# A nanobody against an Imm33 domain protein

The surface covered by the starting nanobody combined exposed strands, bearing hydrophobic and aromatic side chains, with an acidic loop beside them. It belonged to an immunity protein Imm33 domain-containing protein from Ornithinimicrobium, possibly represented here by a single domain.

Target sequence: MELDAARVARIYGSPLHLPDPSEMLGLAQDAREEAWPLNGLRHRPEGGACGWFVWAGEELSADPDFFRPVHVGHLATRCPSVLPYLGLAPGWRFLIAPGYEDVWCDPSLLSPVVRRW

Starting nanobody: QVQLQESGGGLVQAGESLRLSCAASGGILRYFNTGWFRQAPGKEREFVASIRGVKGDTYAMDFVKGRFTISRDNSKNTLYLQMNSLKPEDTAVYYCAAERLGRLDSGEFIADYWGQGTQVTVSS

In silico complex, binder last:
Amino acid sequence: MELDAARVARIYGSPLHLPDPSEMLGLAQDAREEAWPLNGLRHRPEGGACGWFVWAGEELSADPDFFRPVHVGHLATRCPSVLPYLGLAPGWRFLIAPGYEDVWCDPSLLSPVVRRW
Amino acid sequence: QVQLQESGGGLVQAGESLRLSCAASGGILRYFNTGWFRQAPGKEREFVASIRGVKGDTYAMDFVKGRFTISRDNSKNTLYLQMNSLKPEDTAVYYCAAERLGRLDSGEFIADYWGQGTQVTVSS
Repeated sequence: MELDAARVARIYGSPLHLPDPSEMLGLAQDAREEAWPLNGLRHRPEGGACGWFVWAGEELSADPDFFRPVHVGHLATRCPSVLPYLGLAPGWRFLIAPGYEDVWCDPSLLSPVVRRW
Repeated sequence: QVQLQESGGGLVQAGESLRLSCAASGGILRYFNTGWFRQAPGKEREFVASIRGVKGDTYAMDFVKGRFTISRDNSKNTLYLQMNSLKPEDTAVYYCAAERLGRLDSGEFIADYWGQGTQVTVSS
């Protein structure tokens, strides 16, 4: 939702960069609503990818199959709680759970993506 | 946002036990990897033990294994270090630390938040 995303961006001091629903993001196989905590980080958008990677639990994996491409528009059924955060600009991260929210900027995410994963 | 405050340090004799506590506020420890580091005078801060956020599994360095036990009480939002069979070489300032989840697993605990430290002195 644009209003919720604009609010989150304003509160945390991020520029607002709304992804298009037809853009792709990386979604970890086990990421779904209530698989707390839900994590996200955003690299620079590139070729139809909005830059977001979203996963559940405590660790990122370097496994090339850890993330699968999904359209931003399909996330509403899988993980609706992350939608308000997707307007955060490249370089931003979130970690959310019931009663808990952590949003921060990690400039290292803006480096070239060649060894990100 | 999370703030960490250690307590329980002090002066003890070799062979005795001590329990450190780390109370957290402004965050929920279950959603962090948490651990203890120590720094002896003139040395670099060194990792001692950790407990994983959601999974809760623990790890301790060989130099304290079998003597130190890390634990967490989620209802009190508090991390503990039980230190048994203390030796003079355990003398150090002990720091509570928290690492945000979601880093690529490098095998290293990279703390984002630190406590102020509590002094542990073990006399021979």

Every structure and every verdict on binding below came from computation, and none from measurement. Numbering runs sequentially along each chain and follows no antibody scheme.

At the start, the binder's CDR1 lay against target P37, A97 and Y100, while CDR2 faced the loop glutamates E58 and E59. CDR3 reached both that loop and the strands carrying target R93, L95, D102 and W104. All edits were to the binder, and each variant was compared with the working design, the best one up to that point.

## The acidic loop and its neighbouring strands

Should I28N/G102N be adopted, the model indicated, the target would be held much more tightly. In CDR1, N28 rested on target Y100 just as isoleucine had. In CDR3, glycine had offered only backbone hydrogen bonds, to target E58 and R93. Asparagine kept these, packed against target W55, E58 and E59, and hydrogen-bonded to N39, W55 and the backbone of G57, E59 and L60. An amide both donates and accepts hydrogen bonds, making N102 the likelier contributor, although it was not tested alone. Both edits entered the working design.

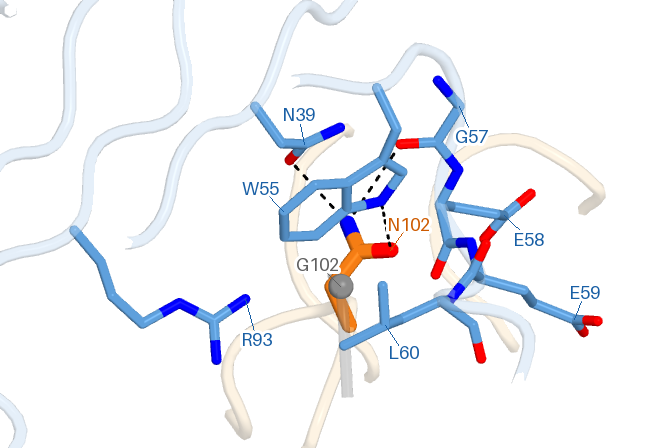
G102N among target N39, W55, G57 to L60 and R93, with the old side chain gray, the new one orange and target residues blue. In every panel, a dashed line is a polar contact in that particular model; the discussion ignores those that don't recur across predictions.

Per the model, G27R/D57K/L101M probably lowered affinity sharply. No reliable pose emerged, so new contacts could not be read. Binder G27 had only grazed target Y100 and binder D57 had lacked a steady partner, whereas L101 in CDR3 had packed against target E58 and L95. Replacing that branched leucine with flexible methionine may have loosened the fit.

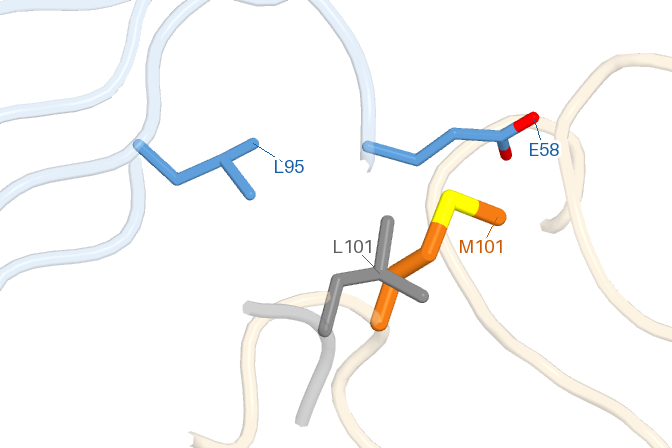
L101M beside target E58 and L95.

Predicted affinity after Y31F/R52T/G53R was greatly reduced, and the binder could not be placed with confidence. The edits removed the hydroxyl from a CDR1 tyrosine lying on target P37, L95, A97 and Y100, gave up the CDR2 salt bridge from R52 to target E59, and put a long side chain where glycine had skimmed target E58. Their effects could not be separated.

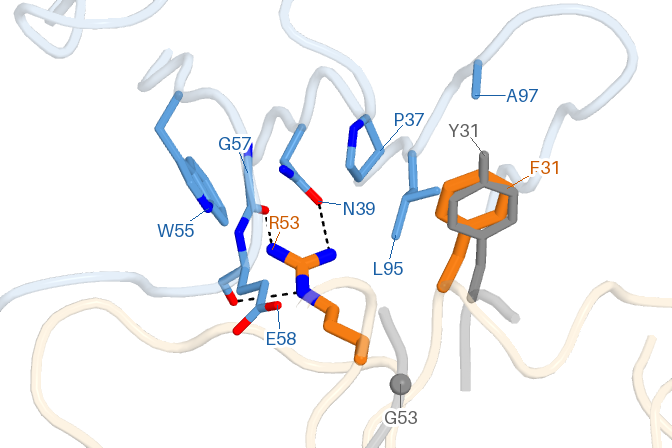
Y31F and G53R near target P37, E58, L95 and A97.

The effect of N102G/L104I on computed binding was strongly detrimental, with no dependable pose. Glycine removed the amide that had tied CDR3 to target N39, W55 and the loop backbone, plausibly the larger cost. Isoleucine also reshaped the binder side chain that had leaned on target L109.

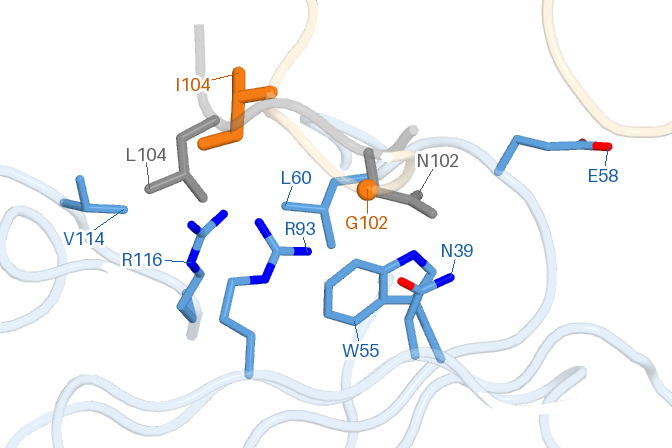
N102G and L104I with target N39, W55, E58, L60, R93 and R116.

With N33D/R52T, the target was expected to be held far more weakly, and the pose was unresolved. Binder N33 had just brushed target E58, and binder R52 had paired with E59. Adding an acid while removing a base may have left this face too negative for the glutamates. The working design remained I28N/G102N.

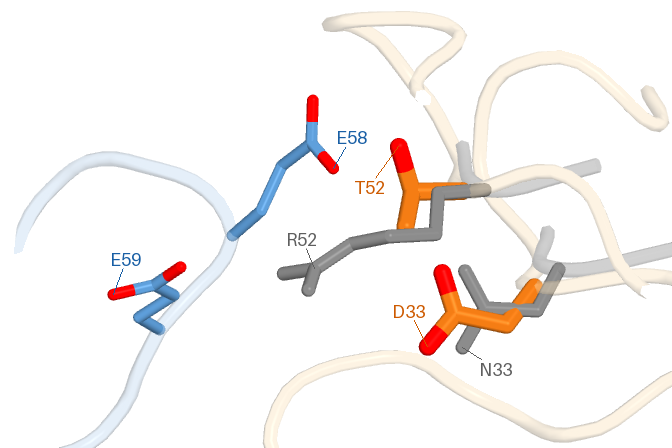
R52T and N33D facing target E58 and E59.

## The Y100 edge and the flank of CDR3

G27R/D57K probably lowered affinity, according to the model. Where glycine had hardly reached target Y100, R27 packed against Y100 and D102, formed a salt bridge with D102 and hydrogen-bonded to the E101 backbone. Binder K57 found no steady partner, however, and CDR2 lost the R52 salt bridge to target E59 and the K55 packing on target E58. Those losses may have outweighed the gain. The drop was milder than with L101M included, suggesting that methionine had done harm of its own.

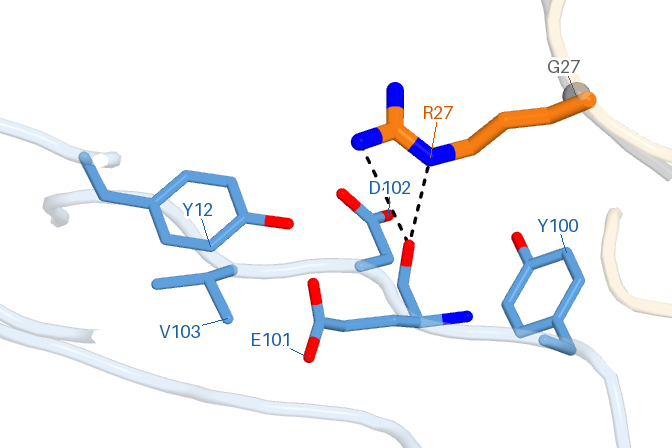
G27R alongside target Y100, E101 and D102.

Modelled affinity after F32Y/L104P fell steeply, and no trustworthy pose was found. Binder F32 had made only glancing contact with target Y100 and D102, while binder L104 had packed on target L109. Proline shortens that side chain and restricts the backbone, which could have disturbed CDR3 near N102, though the added CDR1 hydroxyl could not be ruled out.

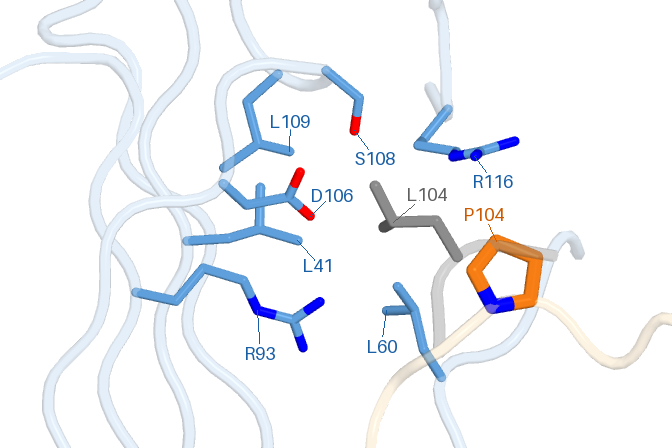
L104P, superposed on the working design's pose, near target L60, R93, L109 and R116.

The predicted effect of F32W/L101Q on binding was severely unfavorable, again without a credible pose. Tryptophan added bulk at the edge of target Y100 and D102. Glutamine put a polar group where leucine had covered target L95 and E58, probably a poor match for their nonpolar surfaces. Either edit could have been responsible.

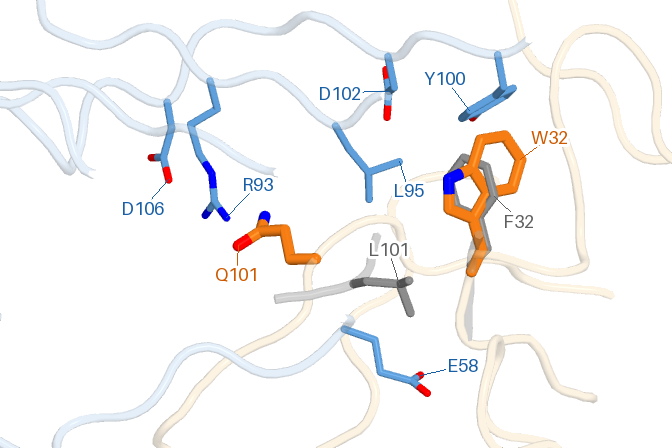
L101Q and F32W, superposed on the working design's pose, with target E58, L95, Y100 and D102.

## Around the glutamates and D102

Should R52T/D57K/S106P be adopted, the prediction ran, the target would be held more tightly. Binder T52 gave up arginine's salt bridge to target E59 and only grazed E58. Neither position 57 in CDR2 nor position 106 in CDR3 had a steady contact before or after, so the contacts did not explain the gain. Lysine may have improved the charge balance near the glutamates, and proline may have stiffened CDR3. All three edits were carried forward, although R52T and D57K had each appeared in poorer combinations.

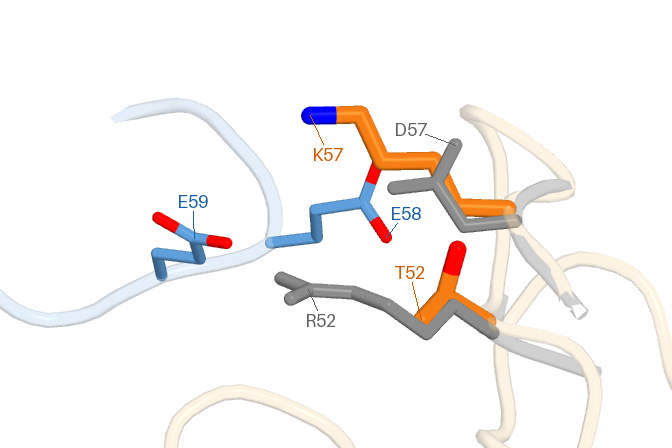
R52T and D57K opposite target E58 and E59.

Per the model, N102G/L104E probably caused a large fall in affinity. Of the asparagine's network, binder G102 retained only the backbone hydrogen bond to target E58. Binder L104 had packed on target L109 and made a backbone hydrogen bond to R116, whereas glutamate lay against target L60 and paired with R115. The new salt bridge apparently could not make up for what was lost.

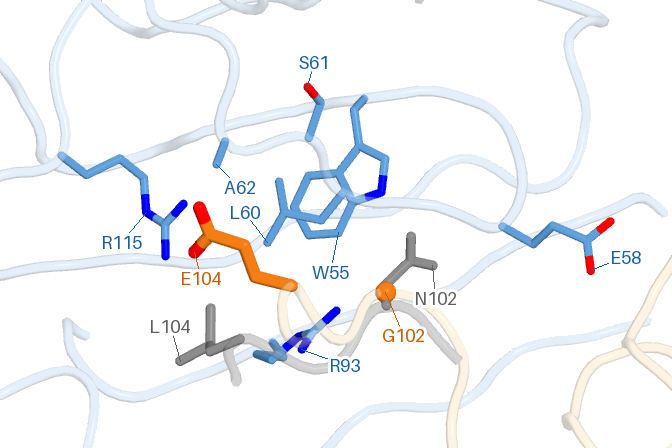
N102G and L104E among target W55, E58, L60, R93 and R115.

Computed affinity after G27R/T34M was improved. Binder R27 replaced glycine's faint contact with target Y100 by packing on D102 and forming a salt bridge with it. Position 34, also in CDR1, had no steady target contact as either residue. Binder N28 gained a backbone hydrogen bond to target Y100, R30 settled against that ring, and T52 hydrogen-bonded to target E58. Meanwhile, binder N102 lost its hydrogen bonds to target W55 and the E58 backbone, and its packing on E59.

Both edits joined the working design. Since G27R had made the same salt bridge in a poorer variant, its value may have depended on M34 or on the intervening edits.

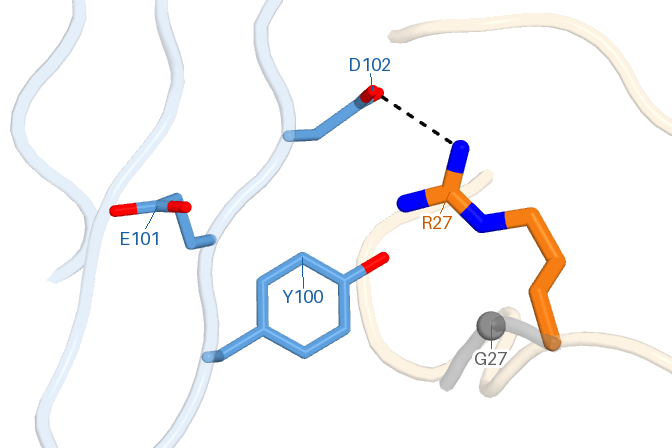
G27R next to target Y100, E101 and D102.

The effect of K55T/R100H on predicted binding was detrimental. In CDR2, T55 kept lysine's contacts with target E58 and added a hydrogen bond. In CDR3, H100 still packed on target W104, but a hydrogen bond replaced the salt bridge to target D102. Binder N102 also lost its contacts with target N39, G57 and E58. Removing positive charges from an acidic interface was a plausible cause.

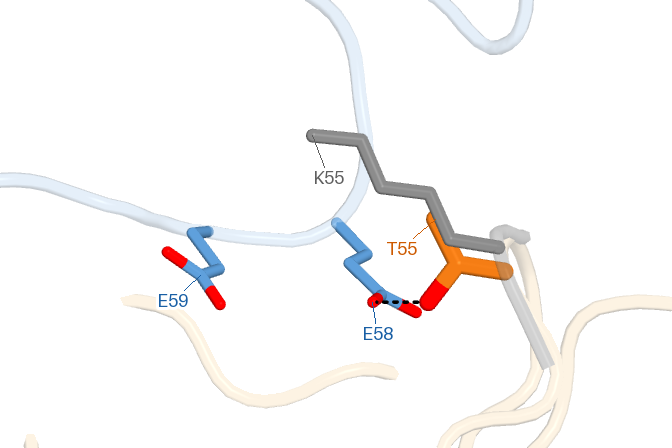
K55T beside target E58 and E59.

With R27G/N102G, the model expected a far weaker hold on the target and gave no firm pose. These reversions removed both the CDR1 salt bridge to target D102 and the CDR3 amide set against target N39, W55 and the loop backbone. Every return to glycine at binder position 102 had fared badly, though always alongside another edit.

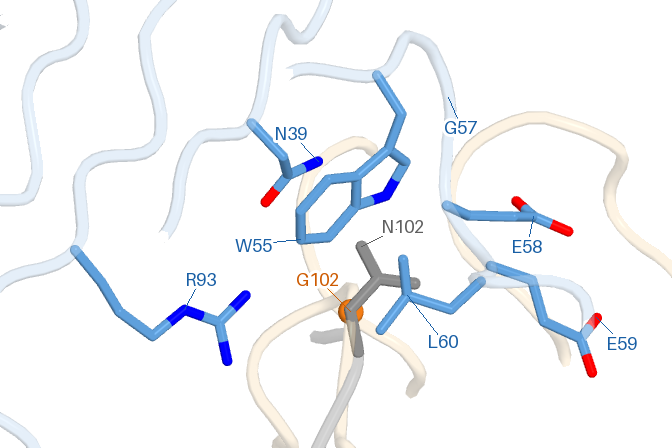
N102G amid target N39, W55, G57 to L60 and R93.

## The hydrophobic patch at P37 and L95

N28D/Y31K, by the model's estimate, probably reduced affinity greatly, and the binder's placement became uncertain. Binder N28 had packed against target Y100 and made a backbone hydrogen bond to it, and aspartate introduced a negative charge along a strand that also carried target E101 and D102. Lysine replaced the ring covering target P37, L95, A97 and Y100, a patch probably ill suited to a charge.

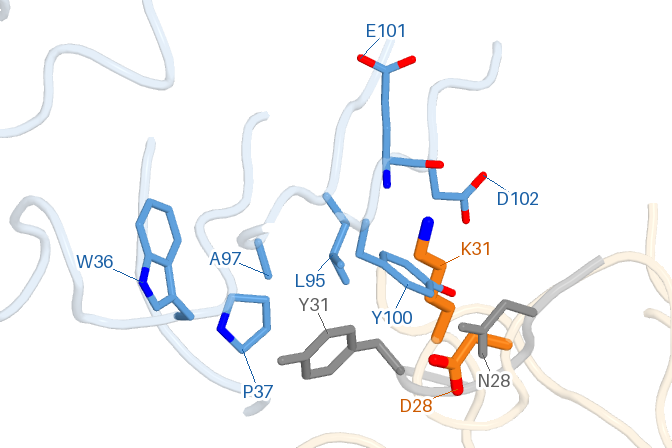
Y31K and N28D, superposed on the working design's pose, near target P37, L95, A97, Y100 and D102.

Predicted affinity after Y31L/N102K was much lower, with no convincing pose. Leucine kept binder position 31 hydrophobic but lacked tyrosine's broad face for the patch around target P37. Lysine, longer than asparagine and unable to accept hydrogen bonds through its side chain, may have fitted poorly between target N39, W55 and R93.

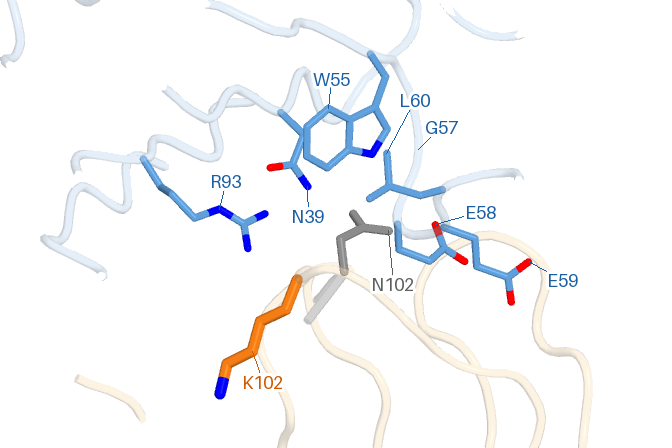
N102K with target N39, W55, G57 to L60 and R93.

The modelled effect of L29M/L101F on binding was strongly detrimental. Binder F101 still packed on target E58 and L95, while M29 lost leucine's marginal contact with target Y100. Binder R27 and N102 gained contacts, but the N28 hydrogen bond and R30 packing at target Y100 disappeared, as did the T52 hydrogen bond to target E58. The larger ring or the altered CDR1 may have shifted the binder, though the contacts hardly explained so large a drop.

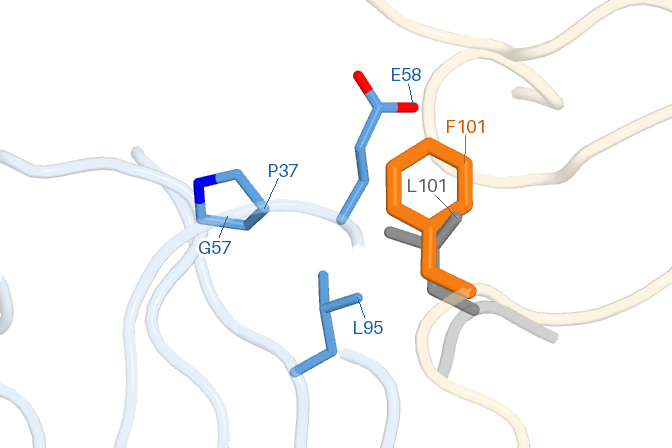
L101F near target P37, G57, E58 and L95.

If R30S/Y31R were adopted, the target was predicted to be held much more weakly, and no pose could be trusted. Serine shortened the binder side chain that had rested on target Y100. Arginine put a charge where tyrosine had spanned target P37, L95, A97 and Y100. Together they probably stripped away much of CDR1's packing.

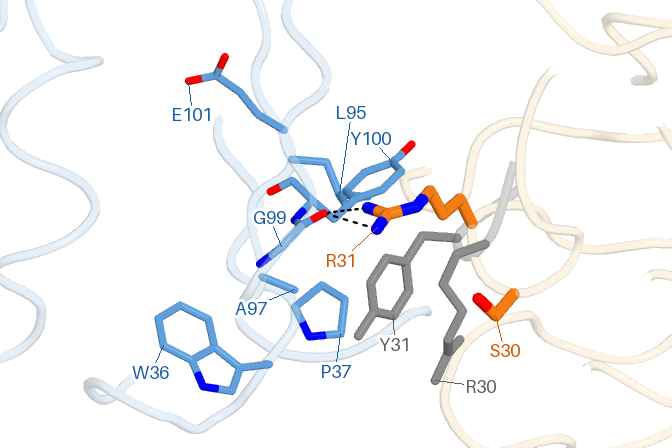
Y31R and R30S by target P37, L95, A97 and Y100.

Per the model, T52Q/L101V probably lowered affinity. Binder Q52 lost threonine's hydrogen bond to target E58, and the shorter V101 left E58 and scarcely reached target L95. A salt bridge that binder K57 had by then formed with target E59 also vanished. Binder N102 regained its hydrogen bond to target W55, evidently too little to compensate.

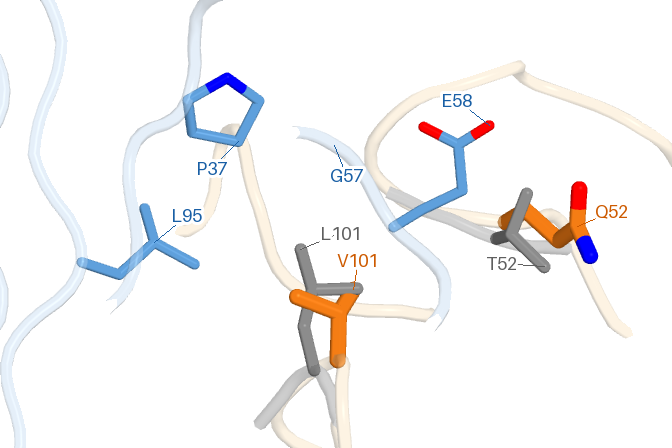
L101V and T52Q with target P37, G57, E58 and L95.

## The interface as a whole

The best design carried G27R/I28N/T34M/R52T/D57K/G102N/S106P. It had a confidently modelled interface and was predicted to bind far better than the starting nanobody.

Final nanobody: QVQLQESGGGLVQAGESLRLSCAASGRNLRYFNMGWFRQAPGKEREFVASITGVKGKTYAMDFVKGRFTISRDNSKNTLYLQMNSLKPEDTAVYYCAAERLNRLDPGEFIADYWGQGTQVTVSS

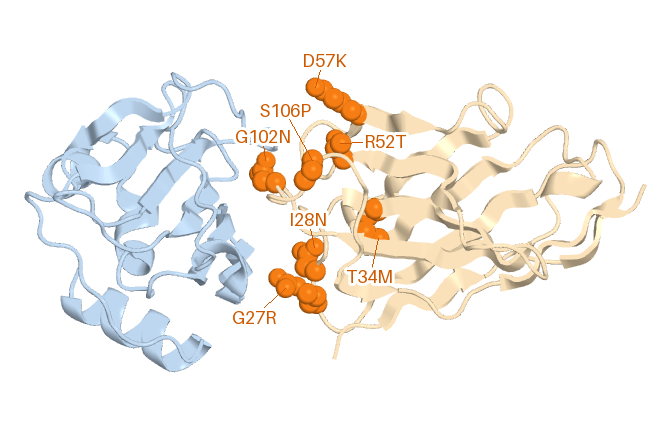
The whole final complex, with the target pale blue, the binder pale orange and side chains that differ from the start as orange spheres.

The predictions favored a compact amide at binder position 102, placed between target N39, W55, R93 and the loop backbone. They favored tyrosine at binder position 31 over target P37, L95, A97 and Y100, with binder N28 and R30 also lining Y100. Leucine was preferred at binder position 101, against target E58 and L95, and at 104, against target L109.

Around these, the predictions favored charge complementarity: binder R27 and R100 at target D102, and binder K57 at target E59. Target E58 was engaged by binder T52 and by the backbone and side chains of V54 and K55. Binder M34 and P106 came with improvements but had no demonstrated role.

The predictions argued against glycine or lysine at binder position 102, replacing Y31 even with phenylalanine, and altering L101 or L104. They also disfavored enlarging binder F32 or adding acids at binder positions 28 and 33. Because every variant combined edits, these preferences remained inferences, and the mixed results for G27R, R52T and D57K suggested judging each charge change together with its neighbours.